The target is a YbaB/EbfC family nucleoid-associated protein from Bacillus.

Target sequence: MNESRFEKLRSDVFSYFNNEEFEPIEVTEKELVTLTIDENFQVKNLSIQANTNSFDIYQLEKGLIVAFNKAVQKVADLHGKRLSETILKNRSN

Starting binder: MSIKEEILEKLYNKLDRLKEAFKTADSKTKKKILPTIIFIKEAIEMILEEEDEEEGEEGEEIIEELEEEVEELEEEAQ

Structure prediction before any mutation:
């Protein structure tokens, strides 16, 4: 890689890590499960709606699986968007 | 810590997190994560190629390991 390409890649890396923080993403599934996940795929908070009416462990388990899968997809989309924005911005310059 | 070392640490940490997410993701999500994994890998390789000659052998081994690892991920995303 020549020096010009190194400088461009270095600029891309700095932009990727120095952009604004991503806010934790919140996912709620069927008013049973709310979780927040950060840009590193780490769950920051998990809240289960503990109504005294009816608690169904099978519905909770399904809700957790759906919520985690949605959260992971949203974080993956975030990274793809961030990468595209970083590359386009630096190439326009 | 130098700017290179600081950036390299961030790259390794992000790569680890992306690989963990990739491992359990469905096929569609794997394909969304893969471009960022490749970007992070290329950034690590660039920094390692800039190292002094004395450190170059360790950098080459790391680069070979990264390339093999990403090739496996690319196959999994197909």
């Amino acid at each position: 890689m020549n020096e010009s390409r190194f400088e461009k890649l270095r600029s891309d890396v700095f932009s990727y890590f120095n952009n604004e923080e991503f806010e934790p993403i919140e996912v709620t599934e069927k008013e049973l499960v709310t979780l927040t996940i950060d840009e590193n795929f780490q769950v920051k908070n998990l809240s289960i709606q503990a109504n005294t009416n009816s608690f169904d462990i099978y519905q909770l388990e399904k809700g957790l699986i759906v919520a985690f899968n949605k959260a992971v997809q949203k974080v993956a989309d975030l990274h793809g968007k961030r990468l595209s924005e970083t590359i386009l911005k630096n190439r326009s310059n | 810590m130098s700017i290179k070392e600081e950036i390299l640490e961030k790259l390794y940490n992000k790569l680890d997190r992306l690989k963990e997410a990739f491992k359990t993701a469905d096929s569609k999500t794997k394909k969304k994560i893969l471009p960022t994994i490749i970007f992070i890998k290329e950034a690590i390789e660039m920094i390692l190629e800039e190292e002094d000659e004395e450190e170059g052998e360790e950098g080459e081994e790391i680069i070979e390991e990264l390339e093999e690892e990403v090739e496996e991920l690319e196959e999994e995303a197909q």

All structures and binding effects described here are computed predictions, with no experimental test behind them.

## Design 1: Glu50Asp

Glu50, on the binder's second helix, only grazes target Phe6. Shortening it to aspartate is predicted to be harmless. Asp50 keeps the negative charge and rests against target Met1, but with no clear gain, the starting binder remains the parent, the best design so far.

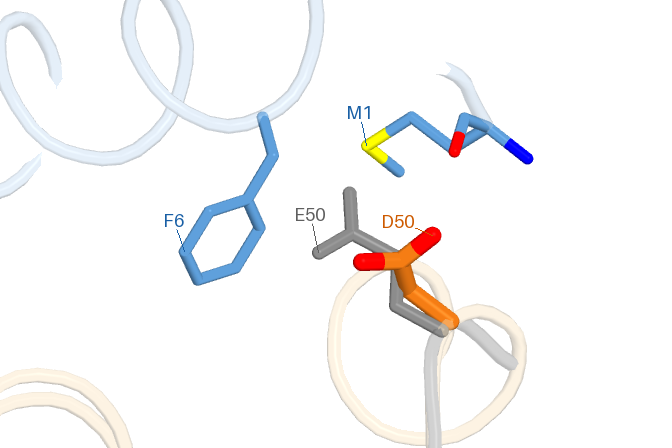
Glu50Asp near target Met1 and Phe6, with the old binder laid onto the new pose (old side chain gray, new orange, target residues blue). In every panel, a dashed line is a polar contact in that particular model; a bond that most other predictions lack is treated as absent in the text.

## Design 2: Glu49Phe

The neighboring binder residue, Glu49, has no consistent contact with the target. With phenylalanine here, predicted affinity hardly moves. The ring reaches target Met1, but a chain end is often mobile and may offer little to grip. The parent stays.

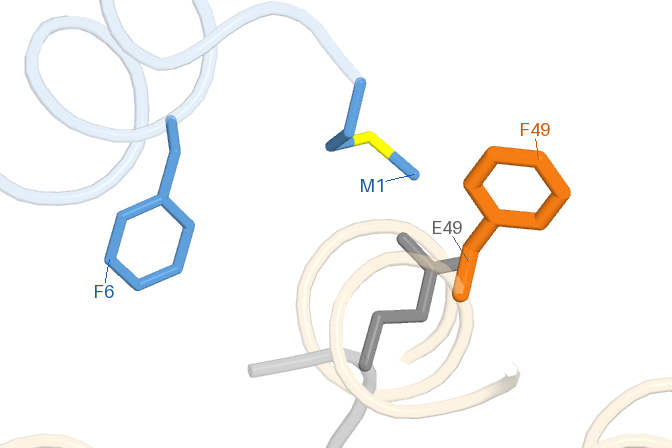
Glu49Phe with target Met1 and Phe6.

## Design 3: Ile3Trp

Ile3, early in the binder's first helix, also lacks a steady partner. Tryptophan is predicted to be neutral and is not kept. It lies against target Phe6 and Arg10, while binder Leu11 loses target Val13, so gain and loss may cancel.

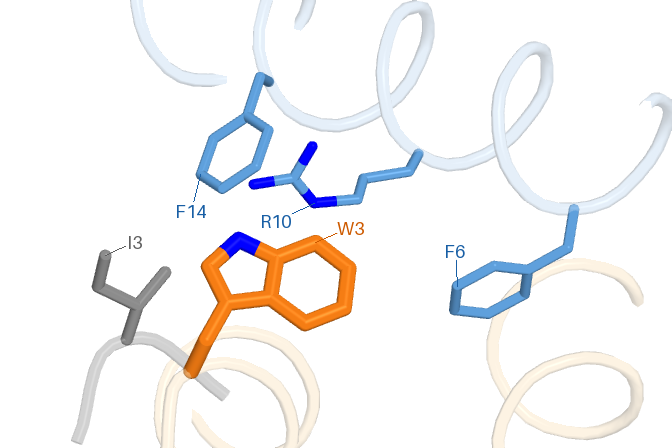
Ile3Trp with target Phe6, Arg10 and Phe14.

## Design 4: Lys14Ser/Glu49Leu/Glu50Trp

Binder Lys14, on the first helix, packs against target Phe17 and His79 and hydrogen-bonds to Asn40, while binder Glu49 and Glu50 make little or no contact. Replacing all three is predicted to be very harmful, and no reliable binding arrangement emerges. Serine is probably too short to do the lysine's work, although the replacements cannot be judged separately.

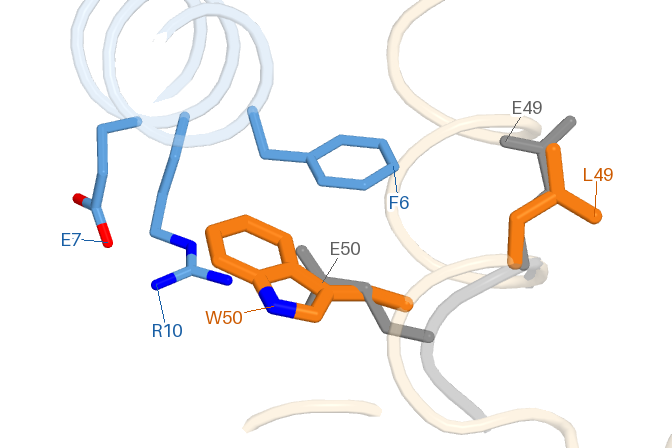
Glu49Leu and Glu50Trp near target Phe6, Glu7 and Arg10, with the variant laid onto the parent's pose.

## Design 5: Thr36Ile

Thr36, on the binder's second helix, sits against target Tyr16. Isoleucine leaves predicted binding about the same. The larger, nonpolar side chain meets target His79 instead, and binder Ile33 loses target Ala76. This looks like an even trade, and the parent stands.

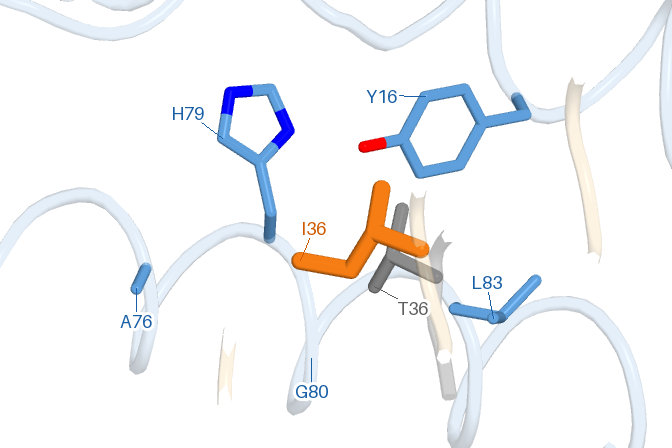
Thr36Ile among target Tyr16, Ala76, His79, Gly80 and Leu83.

## Design 6: Lys14Asn/Lys32Leu/Ile33Tyr

Binder Lys14 touches target Phe17, Asn40 and His79. On the binder's second helix, Lys32 forms a salt bridge with target Asp77, and Ile33 packs against target Ala76. Together the replacements are predicted to weaken binding, and the binder's placement becomes uncertain. A shorter residue at 14, a lost charge pair at 32 or crowding at 33 could each contribute.

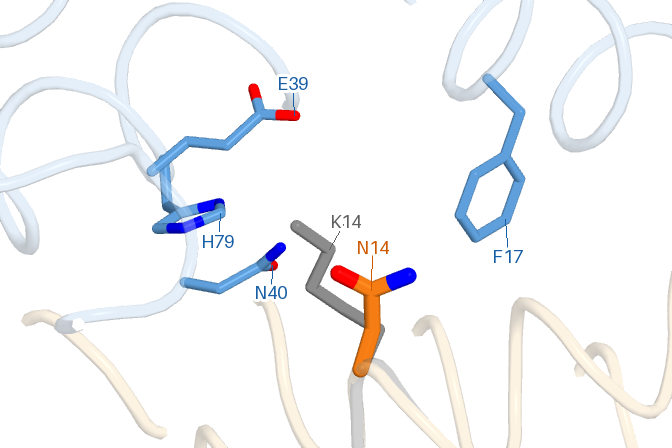
Lys14Asn near target Phe17, Glu39, Asn40 and His79, with the variant laid onto the parent's pose.

## Design 7: Ile33Ala

Here only binder Ile33, the partner of target Ala76, changes. Predicted affinity decreases, and the model offers no dependable complex. Alanine's lone methyl group probably leaves too little nonpolar surface to fill the space between the two proteins.

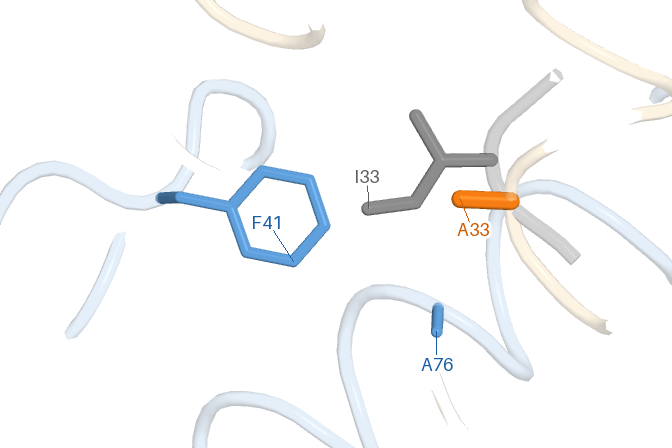
Ile33Ala with target Phe41 and Ala76.

## Design 8: Ile7Trp

Ile7, on the binder's first helix, contacts target Phe14. Tryptophan is predicted to be harmless, but brings no advantage and is dropped. Its rings span target Val13, Phe14 and Phe17, while binder Leu11 loses Val13. The added bulk may simply take over surface that was already covered.

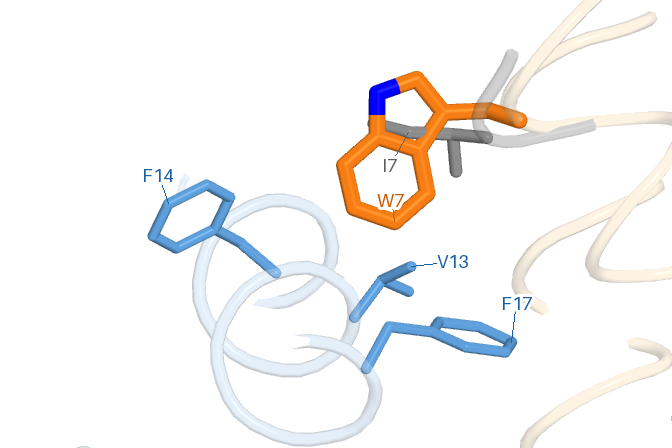
Ile7Trp with target Val13, Phe14 and Phe17.

## Design 9: Leu11Lys

One turn along, binder Leu11 leans on target Val13. Lysine is predicted to be harmful, leaving no trustworthy view of the interface. Designs 3 and 8 lose this contact without a penalty, so the likelier problem is a charge placed against a hydrophobic patch.

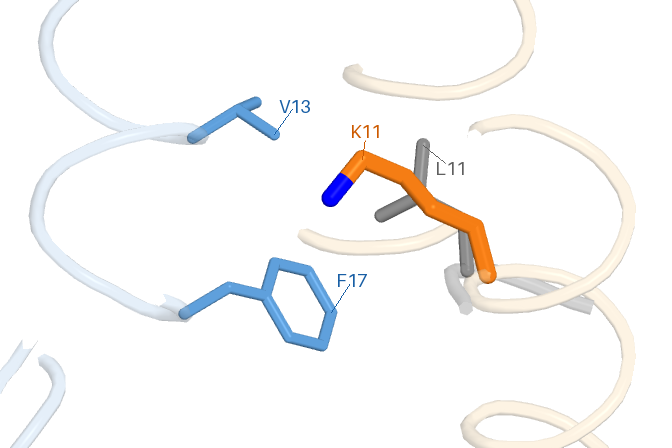
Leu11Lys near target Val13 and Phe17, with the variant laid onto the parent's pose.

## Design 10: Ile7Leu/Leu11Val/Glu42Asp

Binder Ile7 and Leu11 touch target Phe14 and Val13, respectively, while Glu42 on the second helix has no regular partner. The combination is predicted to strengthen binding and becomes the parent. Leu7 now meets target Val13, Val11 meets Phe17, and Asp42 brushes Leu9. The reshaped hydrophobic pair may fit better, but no single replacement can be credited.

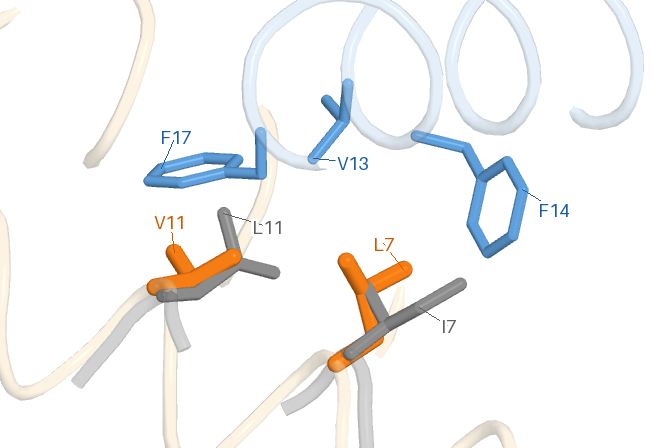
Ile7Leu and Leu11Val with target Val13, Phe14 and Phe17.

## Design 11: Ala43Glu

Ala43, on the binder's second helix, lightly touches target Leu9 and Val13. With glutamate, predicted affinity decreases and the complex cannot be modeled reliably. A longer, charged side chain probably suits neither the available space nor these nonpolar neighbors.

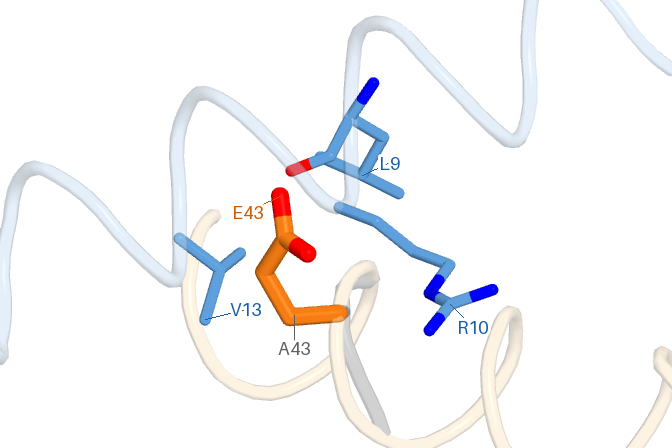
Ala43Glu near target Leu9, Arg10 and Val13, with the variant laid onto the parent's pose.

## Design 12: Ile40Tyr

Binder Ile40, on the same helix, rests on target Phe17. Tyrosine is predicted to be very helpful, and this design becomes the parent. Tyr40 packs against target Tyr16 and Phe17 and hydrogen-bonds to Tyr16, suggesting that a ring with a polar tip suits this aromatic patch. Elsewhere on the binder, Leu7 moves from target Val13 to Phe17, Lys14 gains a salt bridge to target Glu39, and Leu18 picks up target His79.

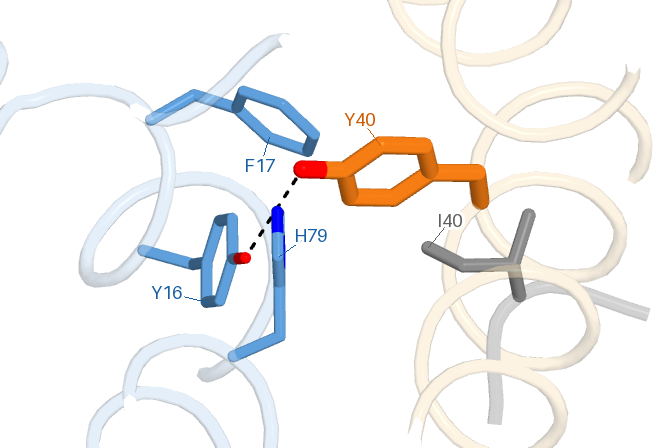
Ile40Tyr with target Tyr16, Phe17 and His79.

## Design 13: Thr36Ile

The replacement from Design 5 returns in the current parent, where binder Thr36 touches target His79. This time predicted affinity decreases sharply. Ile36 reaches target Ala76, His79 and Gly80, but binder Leu18, Lys32 and Phe39 lose target His79, Ala76 and Asp12, respectively. The rearranged interface may be less accepting of a larger, nonpolar residue than the starting one.

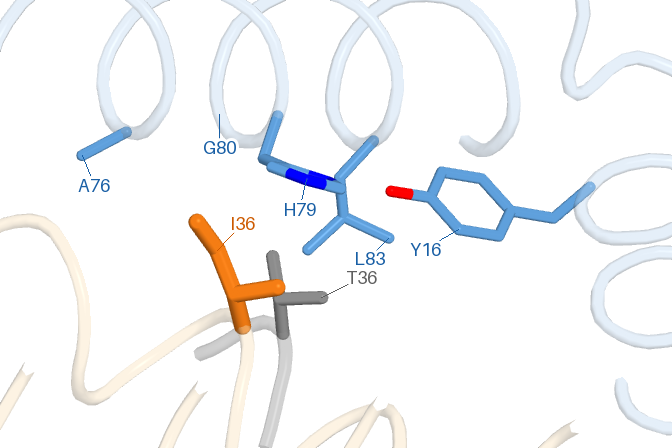
Thr36Ile among target Tyr16, Ala76, His79, Gly80 and Leu83.

## Design 14: Leu18Ala

Leu18, on the binder's first helix, contacts target Phe41 and His79. Trimming it to alanine is predicted to strengthen binding, making this the new parent.

Ala18 retains only Phe41, yet binder Thr24 now reaches target Phe68, and the backbone of binder Asp26 hydrogen-bonds to target Asn69. Binder Lys14 switches its salt bridge from target Glu39 to Glu20, while binder Lys32 and Ile33 lose target Ala76 and Phe41, respectively. Removing bulk probably lets the region joining the binder's helices settle closer.

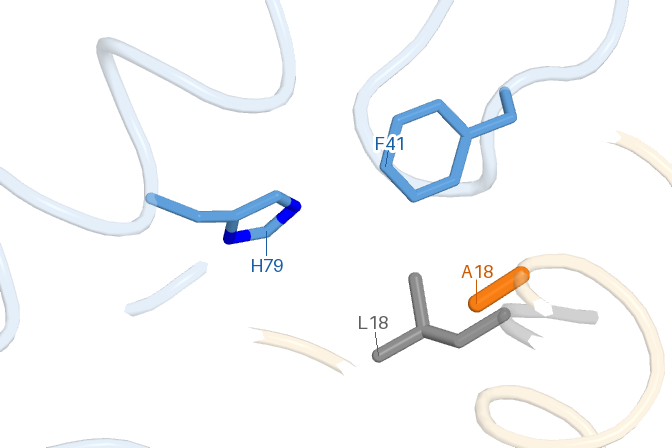
Leu18Ala with target Phe41 and His79.

## Design 15: Thr36Val

Binder Thr36 still sits against target His79, and valine swaps its hydroxyl for a methyl group. The replacement is predicted to be harmful. Val36 adds target Ala76, but binder Lys10 loses its salt bridge to target Glu20, and binder Phe39 and Ala43 lose target Val13. Since valine is about threonine's size, polarity may matter in these later parents, although no hydrogen bond from Thr36 is seen to explain it.

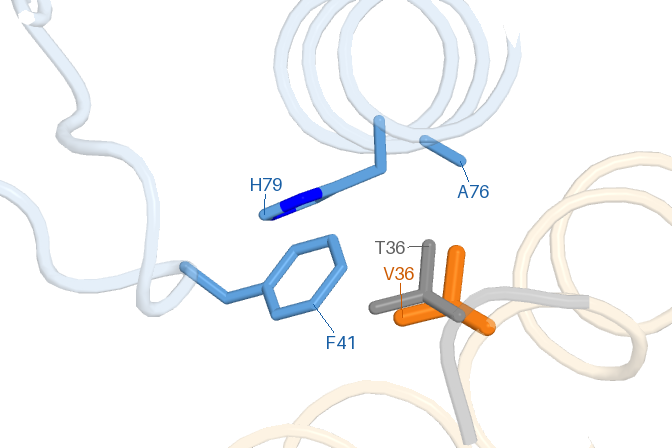
Thr36Val with target Phe41, Ala76 and His79.

## Design 16: Lys14Glu

Binder Lys14 now lies along target Phe17, forms a salt bridge with Glu20 and hydrogen-bonds to Asn40. Reversing its charge is predicted to weaken binding greatly. Glu14 keeps only the Phe17 contact and is probably repelled by target Glu20 and Glu39. Designs 4 and 6 also fit a need for lysine here, but this one isolates the position.

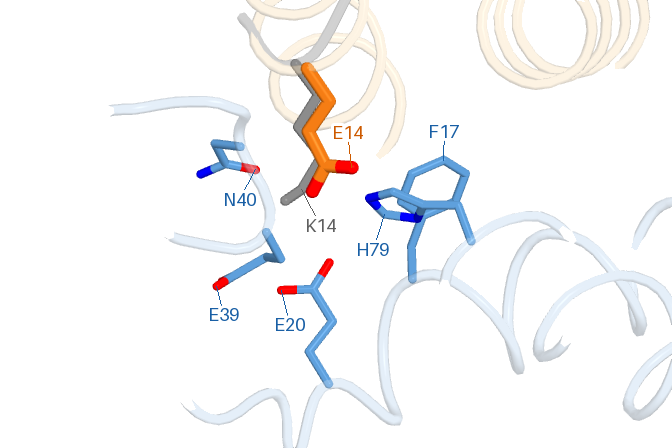
Lys14Glu among target Phe17, Glu20, Glu39, Asn40 and His79.

## Design 17: Val11Leu/Ala18Leu/Asp42Glu

Binder Val11, Ala18 and Asp42 touch target Phe17, Phe41 and Leu9, respectively. Restoring their starting residues is predicted to be very harmful, with no convincing complex. All three side chains grow, which may obstruct the parent's fit. Design 14 points to Leu18 as part of the cause, but the shares of the other two are unknown.

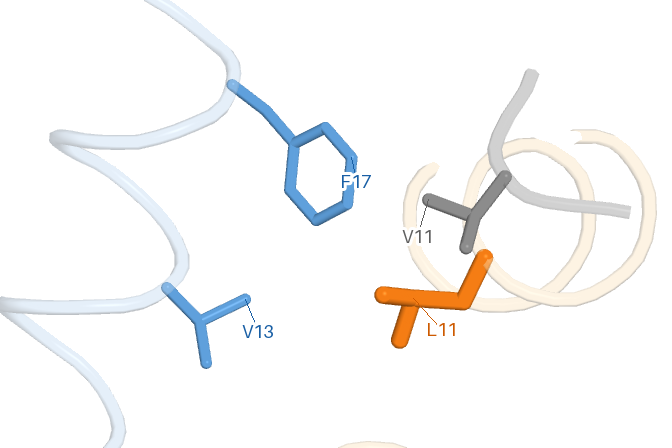
Val11Leu with target Val13 and Phe17.

## Design 18: Ile3Glu/Ile33Val/Glu45Ile

Binder Ile33 now contacts target Val72, while Ile3 and the second helix's Glu45 have no steady partners. The three replacements together are predicted to be harmless and are not carried forward. Glu3 forms a salt bridge with target Arg10, Val33 meets target Phe41, and Ile45 stays unengaged. Binder Ala21, Thr36 and Ala43 also gain target Val72, Phe41 and Phe17, respectively. The contacts do not explain why these additions bring no net benefit.

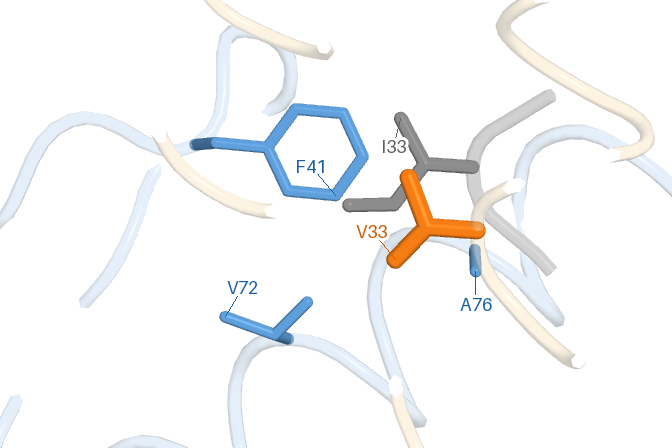
Ile33Val with target Phe41, Val72 and Ala76.

## What the target wants

The best design is Design 14, carrying Ile7Leu/Leu11Val/Leu18Ala/Ile40Tyr/Glu42Asp. It is predicted to bind much more strongly than the starting binder, with a confidently modeled interface.

Final binder: MSIKEELLEKVYNKLDRAKEAFKTADSKTKKKILPTIIFYKDAIEMILEEEDEEEGEEGEEIIEELEEEVEELEEEAQ

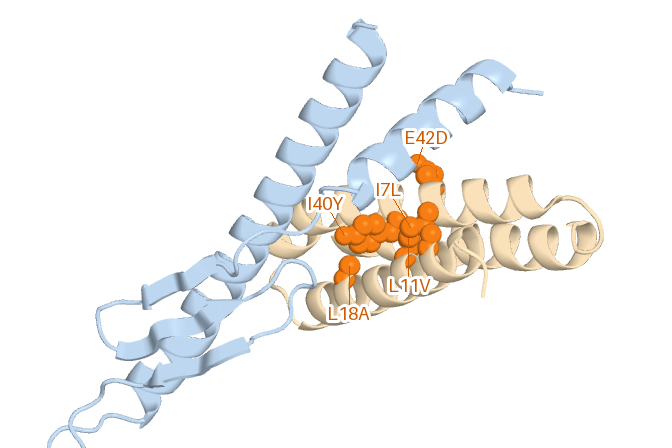
The final complex, with the target pale blue, the binder pale orange and side chains that differ from the start as orange spheres.

The predictions favor nonpolar cover for the target helix bearing Leu9, Val13, Phe14, Tyr16 and Phe17. The binder supplies this with Leu7, Val11, Phe39, Tyr40, Ala43 and Met46, most of which converge on Phe17 or Val13. Tyrosine at 40 gives the largest predicted gain, though its hydrogen bond is absent from the final model, so the ring may matter most. Charged residues at binder positions 11 and 43 are best avoided.

At binder position 14, the predictions favor lysine, whose long chain can lie on target Phe17 while its tip reaches Glu20 and Asn40. Binder Lys10, Lys32 and Glu50 add salt bridges to target Glu20, Asp77 and Arg10, respectively, though their individual worth is untested in this interface.

Near target Phe41, Val72 and His79, the models prefer a small residue at binder position 18, a branched hydrophobic one at 33, and threonine over valine or isoleucine at 36. Extra bulk at binder positions 3, 7 and 49 brings no predicted gain. Throughout, a replacement is best judged by how the whole interface responds, since a side chain can gain contacts while its neighbors lose theirs.